Scientist: The target is the thioredoxin-like protein from Oryzihumus leptocrescens.
Target sequence: MRSDDGRVTVELLVVRDCAHAEAAGIVLAHALAAEGLAPDFEVVLVDTAEQAQARRFVGSPSFVVDGRDLFESPDAVPGVACRVYGTARGLSGLPDESELRLALRAALED
Starting binder sequence: SLSFEEEMEIIRELIKELFPEDPEQGQRLYVQLRSLAKKRGVSLEELKEAVYEQYEHYLKMKNQ

Predicted starting complex, target first:
């Protein structure tokens, strides 16, 4: 789903002092550029349980496009927490860039 | 060798040991790891490594 003006809103949601925040921003910018998009996104701090619930934020970092988390987490409970991703090399605090690119493509599909 | 539930019980006990003052954070981690292990067939060693890595991140968060 796109915004009313046809632009895509990209947000990187993190907790304060997230160990992966810098790396997450780099991977997100690379993935956006690789998909032909401007590597622009908003960094959003999630400081409280209420903010996490309102955003359906399940852990830091989260990658959000037009208000929707790029990665499914059906069993996760929203909260101020760290997140674990599955990758080709095992469990990590970040997704692989290739997985992020696939998720971006899926989210941009009309 | 160990069943999936036996491995997850080991993980649950490790999380309890590391997160005694914050059972909610421990439970969030457990739920994520259980979900990933079901989907991907993650080894017990990989699960333990993820617990310790997430514990390190939790300590950084807690110190704020």
């Amino acid at each position: 789903m796109r915004s009313d003006d046809g632009r895509v809103t990209v947000e990187l949601l993190v907790v304060r002092d997230c160990a992966h925040a810098e790396a997450a921003g780099i991977v997100l910018a690379h993935a956006l550029a690789a998909e032909g998009l401007a590597p622009d996104f908003e960094v959003v701090l999630v400081d409280t349980a209420e903010q996490a619930q309102a955003r359906r934020f399940v852990g830091s970092p989260s990658f959000v496009v037009d208000g929707r988390d790029l990665f499914e987490s059906p069993d996760a409970v929203p909260g101020v927490a760290c997140r674990v991703y599955g990758t080709a090399r095992g469990l990590s605090g970040l997704p692989d860039e290739s997985e992020l690119r696939l998720a971006l493509r899926a989210a941009l599909e009309d | 060798s160990l069943s999936f539930e036996e491995e997850m019980e080991i993980i649950r006990e490790l999380i309890k040991e590391l997160f005694p003052e914050d059972p909610e954070q421990g439970q969030r981690l457990y739920v994520q790891l259980r979900s990933l292990a079901k989907k991907r067939g993650v080894s017990l060693e990989e699960l333990k490594e993820a617990v310790y890595e997430q514990y390190e991140h939790y300590l950084k968060m807690k110190n704020q």
All the structures and outcomes we discuss are computed by a prediction model, and no experiment has tested them. The first variant is Val31→Ile, in the binder's second helix. What does the valine do, and does the extra carbon matter?

Colleague: Val31 rests against the target's Asp75. The substitution is predicted to be tolerated, with no real change, so the best design so far keeps valine. Isoleucine makes the same contact with Asp75. The two side chains are both greasy and branched, and probably too alike for this spot to separate them.

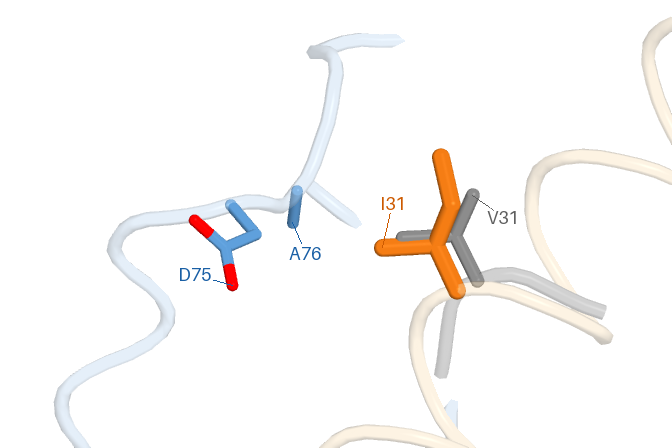
Close-up of Val31→Ile, with the old side chain in gray, the new one in orange, and the target's Asp75 and Ala76 in blue. Dashes in these pictures mark polar contacts in a single prediction; some don't hold up in repeat predictions, and the text doesn't count them.

Scientist: Next is Leu33→Ala, two positions along the same helix. What does the leucine touch?

Colleague: It sits against the target's Val84, one hydrophobic side chain on another. The alanine variant is far inferior by the score, so leucine stays. The model no longer settles on a dependable placement for the binder, which leaves no new contacts to interpret. A likely reason is size: alanine is still nonpolar, but it is too small to fill the space leucine occupied beside Val84.

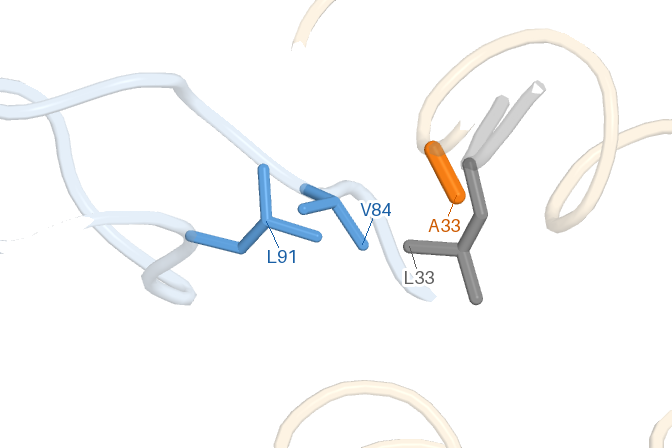
Close-up of Leu33→Ala, with the target's Val84 and Leu91 drawn.

Scientist: Lys16→Glu reverses a charge in the first helix. Is there a target residue nearby to feel it?

Colleague: None that the lysine touches consistently. The variant is computed to be neutral, about level with the best design so far, which goes on unchanged. Glutamate finds no lasting partner on the target either. The position seems to lie outside the interface, so even a full charge reversal has little to act on.

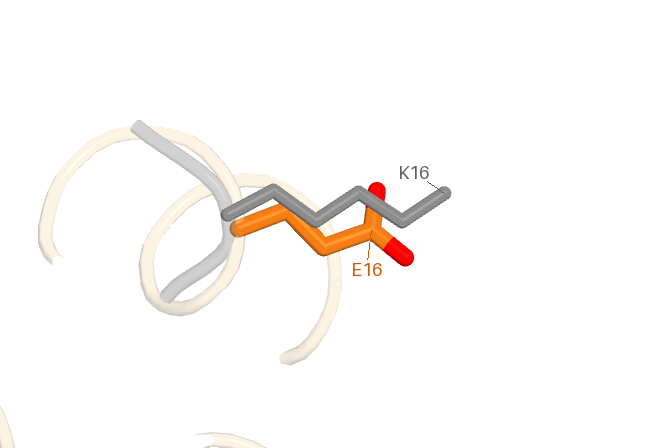
Close-up of Lys16→Glu, where no target residue is close enough to be drawn.

Scientist: Gln64→Asn is at the binder's very last residue, in the loop after the third helix. It keeps the amide and shortens the side chain. What is there to lose?

Colleague: Very little, since Gln64 only grazes the target's Asp17. By the model, the variant is neither more nor less likely to bind, and glutamine is kept. Asparagine actually rests more firmly against Asp17, yet that brings no gain. Perhaps a polar contact at the end of the chain is too peripheral to count for much.

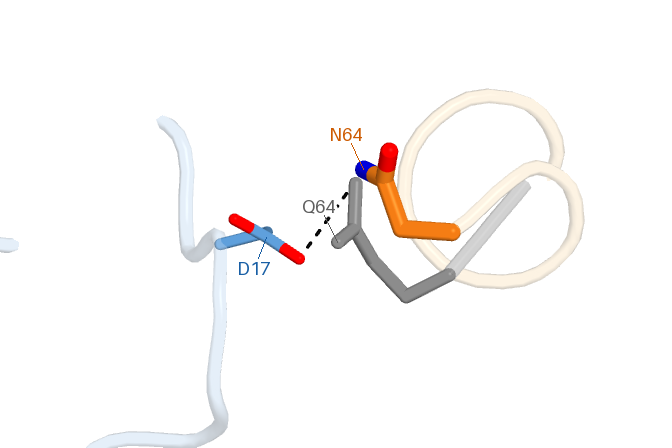
Close-up of Gln64→Asn, with the target's Asp17 drawn.

Scientist: Lys39→Arg keeps the positive charge near the end of the second helix. Does the lysine have a partner?

Colleague: No steady one on the target. The substitution is predicted to be tolerated, at about the same level, and it isn't carried forward. Arginine reaches just far enough to brush the target's Pro74. With the charge unchanged and so slight a contact gained, a flat result is unsurprising.

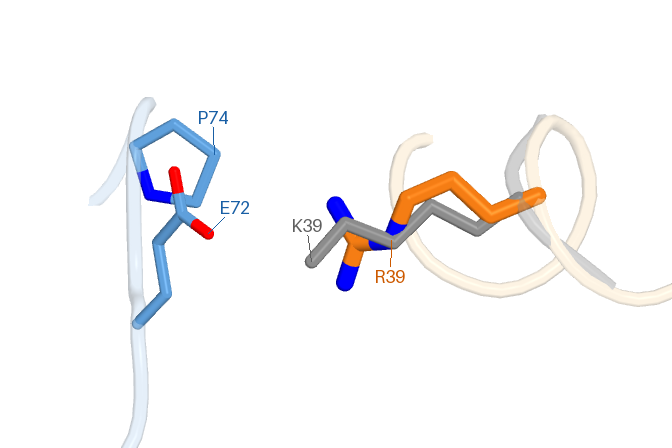
Close-up of Lys39→Arg, with the target's Glu72 and Pro74 drawn.

Scientist: Glu53→Ser, in the third helix, removes a charge and most of the side chain. What did the glutamate reach?

Colleague: It has a marginal contact with the target's His20. The serine variant performs on a par with the best design so far in silico, so glutamate remains. Serine has no steady contact with the target, and elsewhere the binder's Met61 loses its contact with the target's Val15. Neither loss registers in the outcome, which suggests that Glu53 contributed little through its charge.

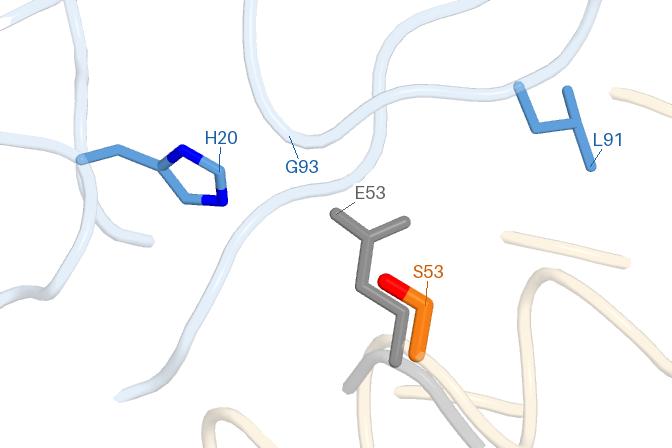
Close-up of Glu53→Ser, with the target's His20, Leu91 and Gly93 drawn.

Scientist: Back to the end of the chain with Gln64→Arg. The glutamine only grazes Asp17, so could a positive charge make more of that acidic residue?

Colleague: It's a reasonable thought, but the variant is computed to be neither favorable nor unfavorable, and glutamine stays. Arginine's contact with Asp17 is as slight as glutamine's, and the binder's Gln25 loses its contact with the target's Ala81. Opposite charges alone don't appear to be enough here, perhaps because the side chain never engages Asp17 closely.

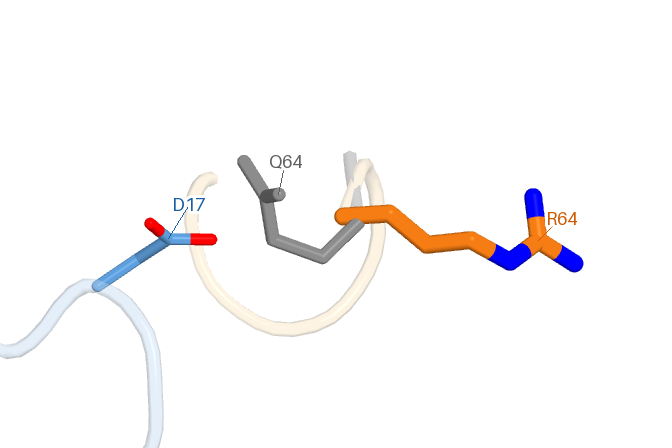
Close-up of Gln64→Arg, with the target's Asp17 drawn.

Scientist: His57→Asp puts an acid in the third helix. What is the histidine doing?

Colleague: It lies against the target's Ala19 and His20. The aspartate variant is far superior by the score, so it becomes the best design so far, and Asp57 is carried forward. Asp57 forms a hydrogen bond with His20 and also touches His20 and Cys82, though the contact with Ala19 goes. Around it, the binder's Gln54 gains a hydrogen bond to the backbone of the target's Arg83, and Met61 gains a contact with Cys82. A small acid is probably a better polar partner for His20 than a second histidine.

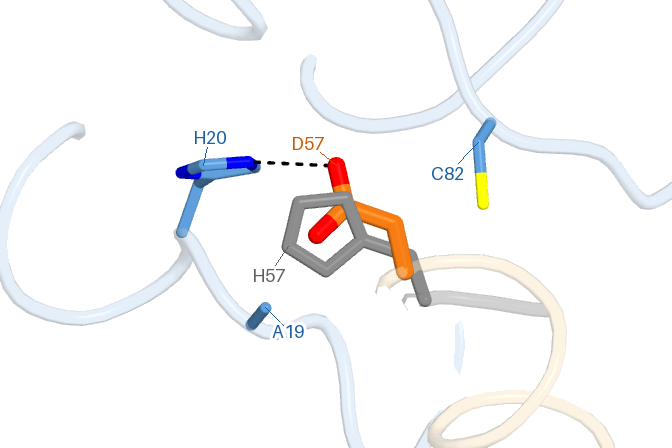
Close-up of His57→Asp, with the target's Ala19, His20 and Cys82 drawn.

Scientist: With Asp57 in place, position 33 comes up again as Leu33→Phe. Leucine still sits against Val84. Could a larger hydrophobic side chain cover more?

Colleague: The model says no. The substitution is predicted to be severely damaging, and leucine is kept. As with alanine, the binder has no dependable placement, so there are no contacts to read. Phenylalanine is hydrophobic too, which points to bulk or shape as the likely problem. Taken with the alanine result, the site seems to accept neither a much smaller side chain nor a large aromatic one.

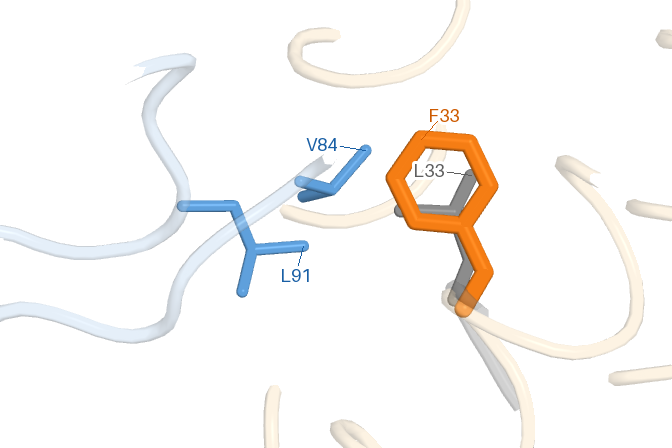
Close-up of Leu33→Phe, with the target's Val84 and Leu91 drawn.

Scientist: Arg28→Thr, in the second helix, trades a long charged side chain for a short polar one. What does the arginine hold?

Colleague: Its side chain hydrogen-bonds to the backbone of the target's Val77 and Pro78. The threonine variant strongly underperforms in silico, so Arg28 stays. Threonine sits against Ala81 instead, and both backbone hydrogen bonds are gone. Other contacts fade as well: Gln32 with Val84, Asp57 with His20, and Met61 with Cys82. The simplest inference is that threonine is too short to do arginine's job.

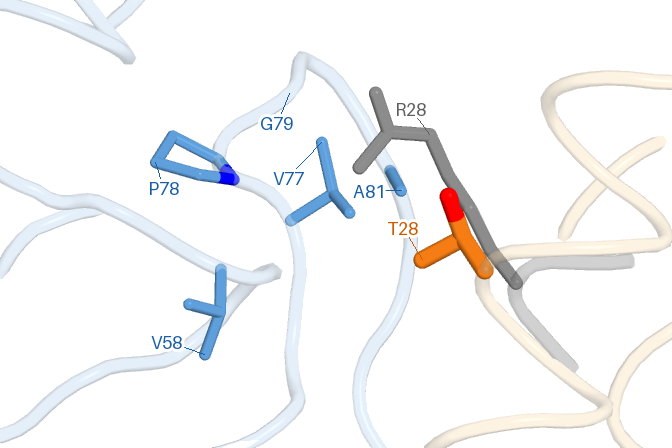
Close-up of Arg28→Thr, with the target's Val58, Val77, Pro78, Gly79 and Ala81 drawn.

Scientist: Glu46→Gln, in the third helix, replaces an acid with a neutral amide of nearly the same size. What does the glutamate touch?

Colleague: It has only light contact with the target's Arg89, Gly90 and Leu91. The glutamine variant is more likely to bind, by the model, and the gain is plain. It becomes the best design so far, now carrying Asp57 and Gln46. Gln46 makes a hydrogen bond to the backbone of Arg89. Since size hardly changes, the swap from a charged group to a neutral amide is the likely source of the benefit.

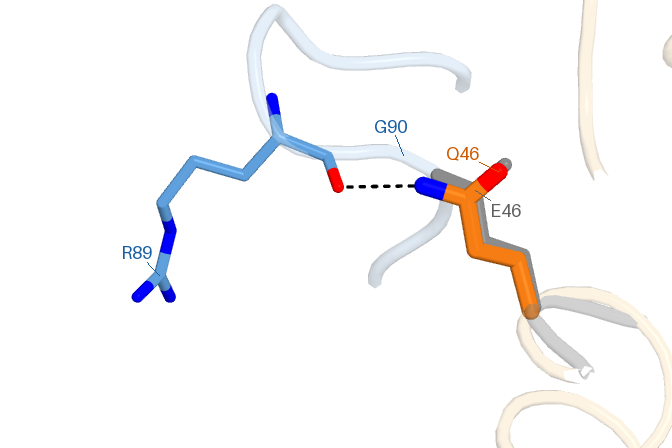
Close-up of Glu46→Gln, with the target's Arg89 and Gly90 drawn.

Scientist: Gln54→Asn is another third-helix substitution, shortening the side chain but keeping its amide. What is at stake?

Colleague: Gln54 hydrogen-bonds to the backbone of Arg83 and lies against Val84, both on the target. The asparagine variant is predicted to be advantageous, by a clear margin, so Asn54 joins Asp57 and Gln46 in the best design so far. The contact with Val84 survives, while the hydrogen bond moves to the backbone of Cys82. The contacts are much alike in kind, so they don't really explain the gain. The shorter amide may simply fit better.

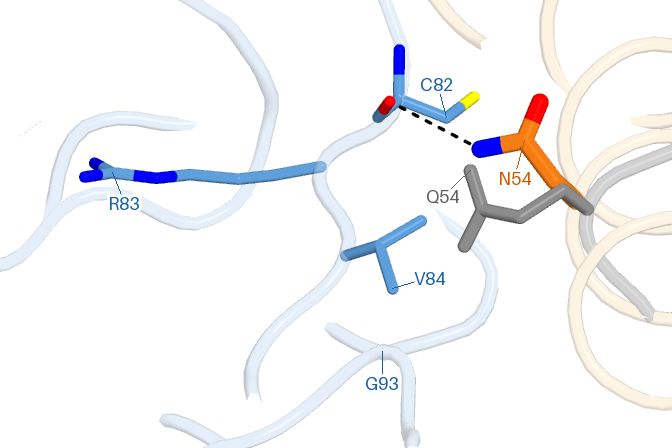
Close-up of Gln54→Asn, with the target's Cys82, Arg83, Val84 and Gly93 drawn.

Scientist: Now Gln46→Tyr, at a position that has already changed once. Gln46 holds the backbone of Arg89. Would an aromatic ring add to that?

Colleague: It adds contact, but the variant is computed to be unfavorable, plainly though not drastically, and Gln46 stays. Tyrosine keeps the hydrogen bond to the backbone of Arg89 and also lies against Arg89 and Gly90. Meanwhile, the binder's Gln32 loses its contact with the target's Arg83. The ring's bulk may disturb the fit nearby, but the contacts alone don't settle it. They do show that the hydrogen bond isn't sufficient by itself.

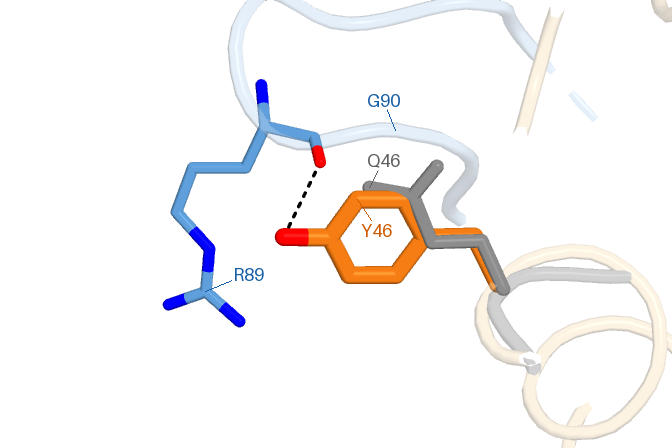
Close-up of Gln46→Tyr, with the target's Arg89 and Gly90 drawn.

Scientist: Lys39→Glu reverses the charge at a position where arginine made no difference. Does the lysine touch anything now?

Colleague: In the current design it just reaches the target's Glu72. Even so, the substitution is predicted to be tolerated, with no meaningful change, and lysine is kept. Glutamate has no steady contact. Losing the opposite charge facing Glu72 costs nothing noticeable, probably because that contact was so slight.

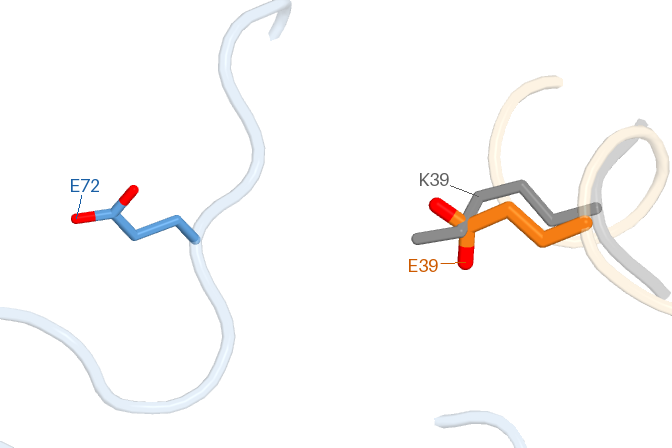
Close-up of Lys39→Glu, with the target's Glu72 drawn.

Scientist: Glu56→Lys is a charge reversal in the third helix, right beside Asp57. Does Glu56 face the target too?

Colleague: It has no lasting contact there. The variant scores level with the best design so far, which keeps its glutamate. Lysine finds no steady partner either. Adjacent residues on a helix point in different directions, so Glu56 can be indifferent to a charge change while Asp57 beside it matters a great deal.

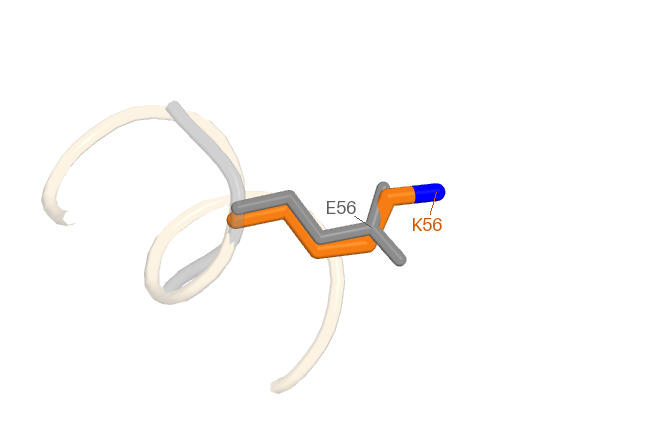
Close-up of Glu56→Lys, where no target residue is close enough to be drawn.

Scientist: Val31→Ile returns, this time alongside Asp57, Gln46 and Asn54. Valine still rests against Asp75. Does the new background alter the answer?

Colleague: It doesn't. The variant neither outperforms nor underperforms in silico, and valine remains. Isoleucine again contacts Asp75 just as valine does, so the likeness of the two side chains seems to hold in both backgrounds.

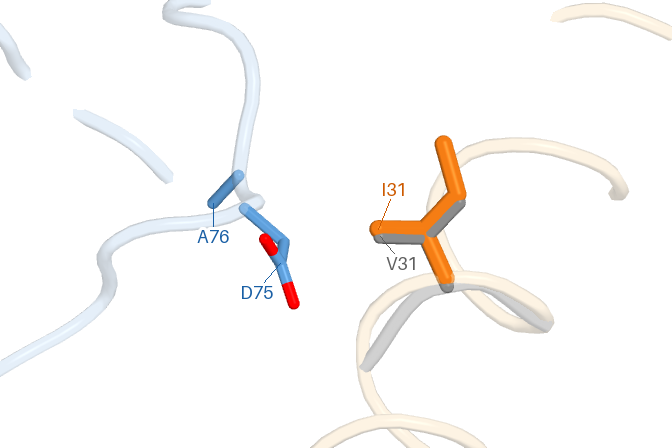
Close-up of Val31→Ile in the later background, with the target's Asp75 and Ala76 drawn.

Scientist: Where does that leave the overall best?

Colleague: It is the starting binder with three substitutions, His57→Asp, Glu46→Gln and Gln54→Asn, and it is far superior to the start by the score.
Final binder sequence: SLSFEEEMEIIRELIKELFPEDPEQGQRLYVQLRSLAKKRGVSLEQLKEAVYENYEDYLKMKNQ

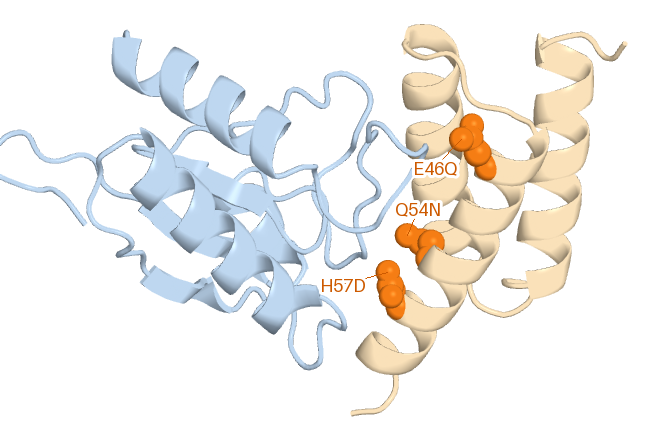
The whole final complex, with the target in pale blue, the binder in pale orange, and the side chains that differ from the start as orange spheres.

Scientist: So what does this target want from a binder?

Colleague: The predictions favor a medium-sized hydrophobic side chain at position 33, against Val84. Leucine serves, while alanine and phenylalanine both fail badly. Leu36, Val42 and Ala50 extend that greasy surface to the target's Leu91, though none of them was varied.

Beside it, the target offers a stretch of exposed backbone, and the predictions favor polar side chains that can hydrogen-bond to it. Arg28 holds Val77 and Pro78, and the one replacement tried there, the short threonine, is strongly damaging. Gln25, Gln32 and Arg40 make similar bonds but are untested. In the third helix, a neutral amide does best: asparagine over glutamine at 54, and glutamine over both glutamate and tyrosine at 46.

At 57, facing His20, a small acid is strongly preferred to histidine, the only alternative seen.

Scientist: And what should a designer avoid, or not bother with?

Colleague: The predictions argue against resizing Leu33, shortening Arg28, or putting an aromatic ring at 46 just to gain contact. Positions 16, 39, 53, 56 and 64 tolerate everything tried, charge changes included, and valine and isoleucine are interchangeable at 31. The larger predicted effects come from side chains that engage the target closely, not from charges placed at the edge.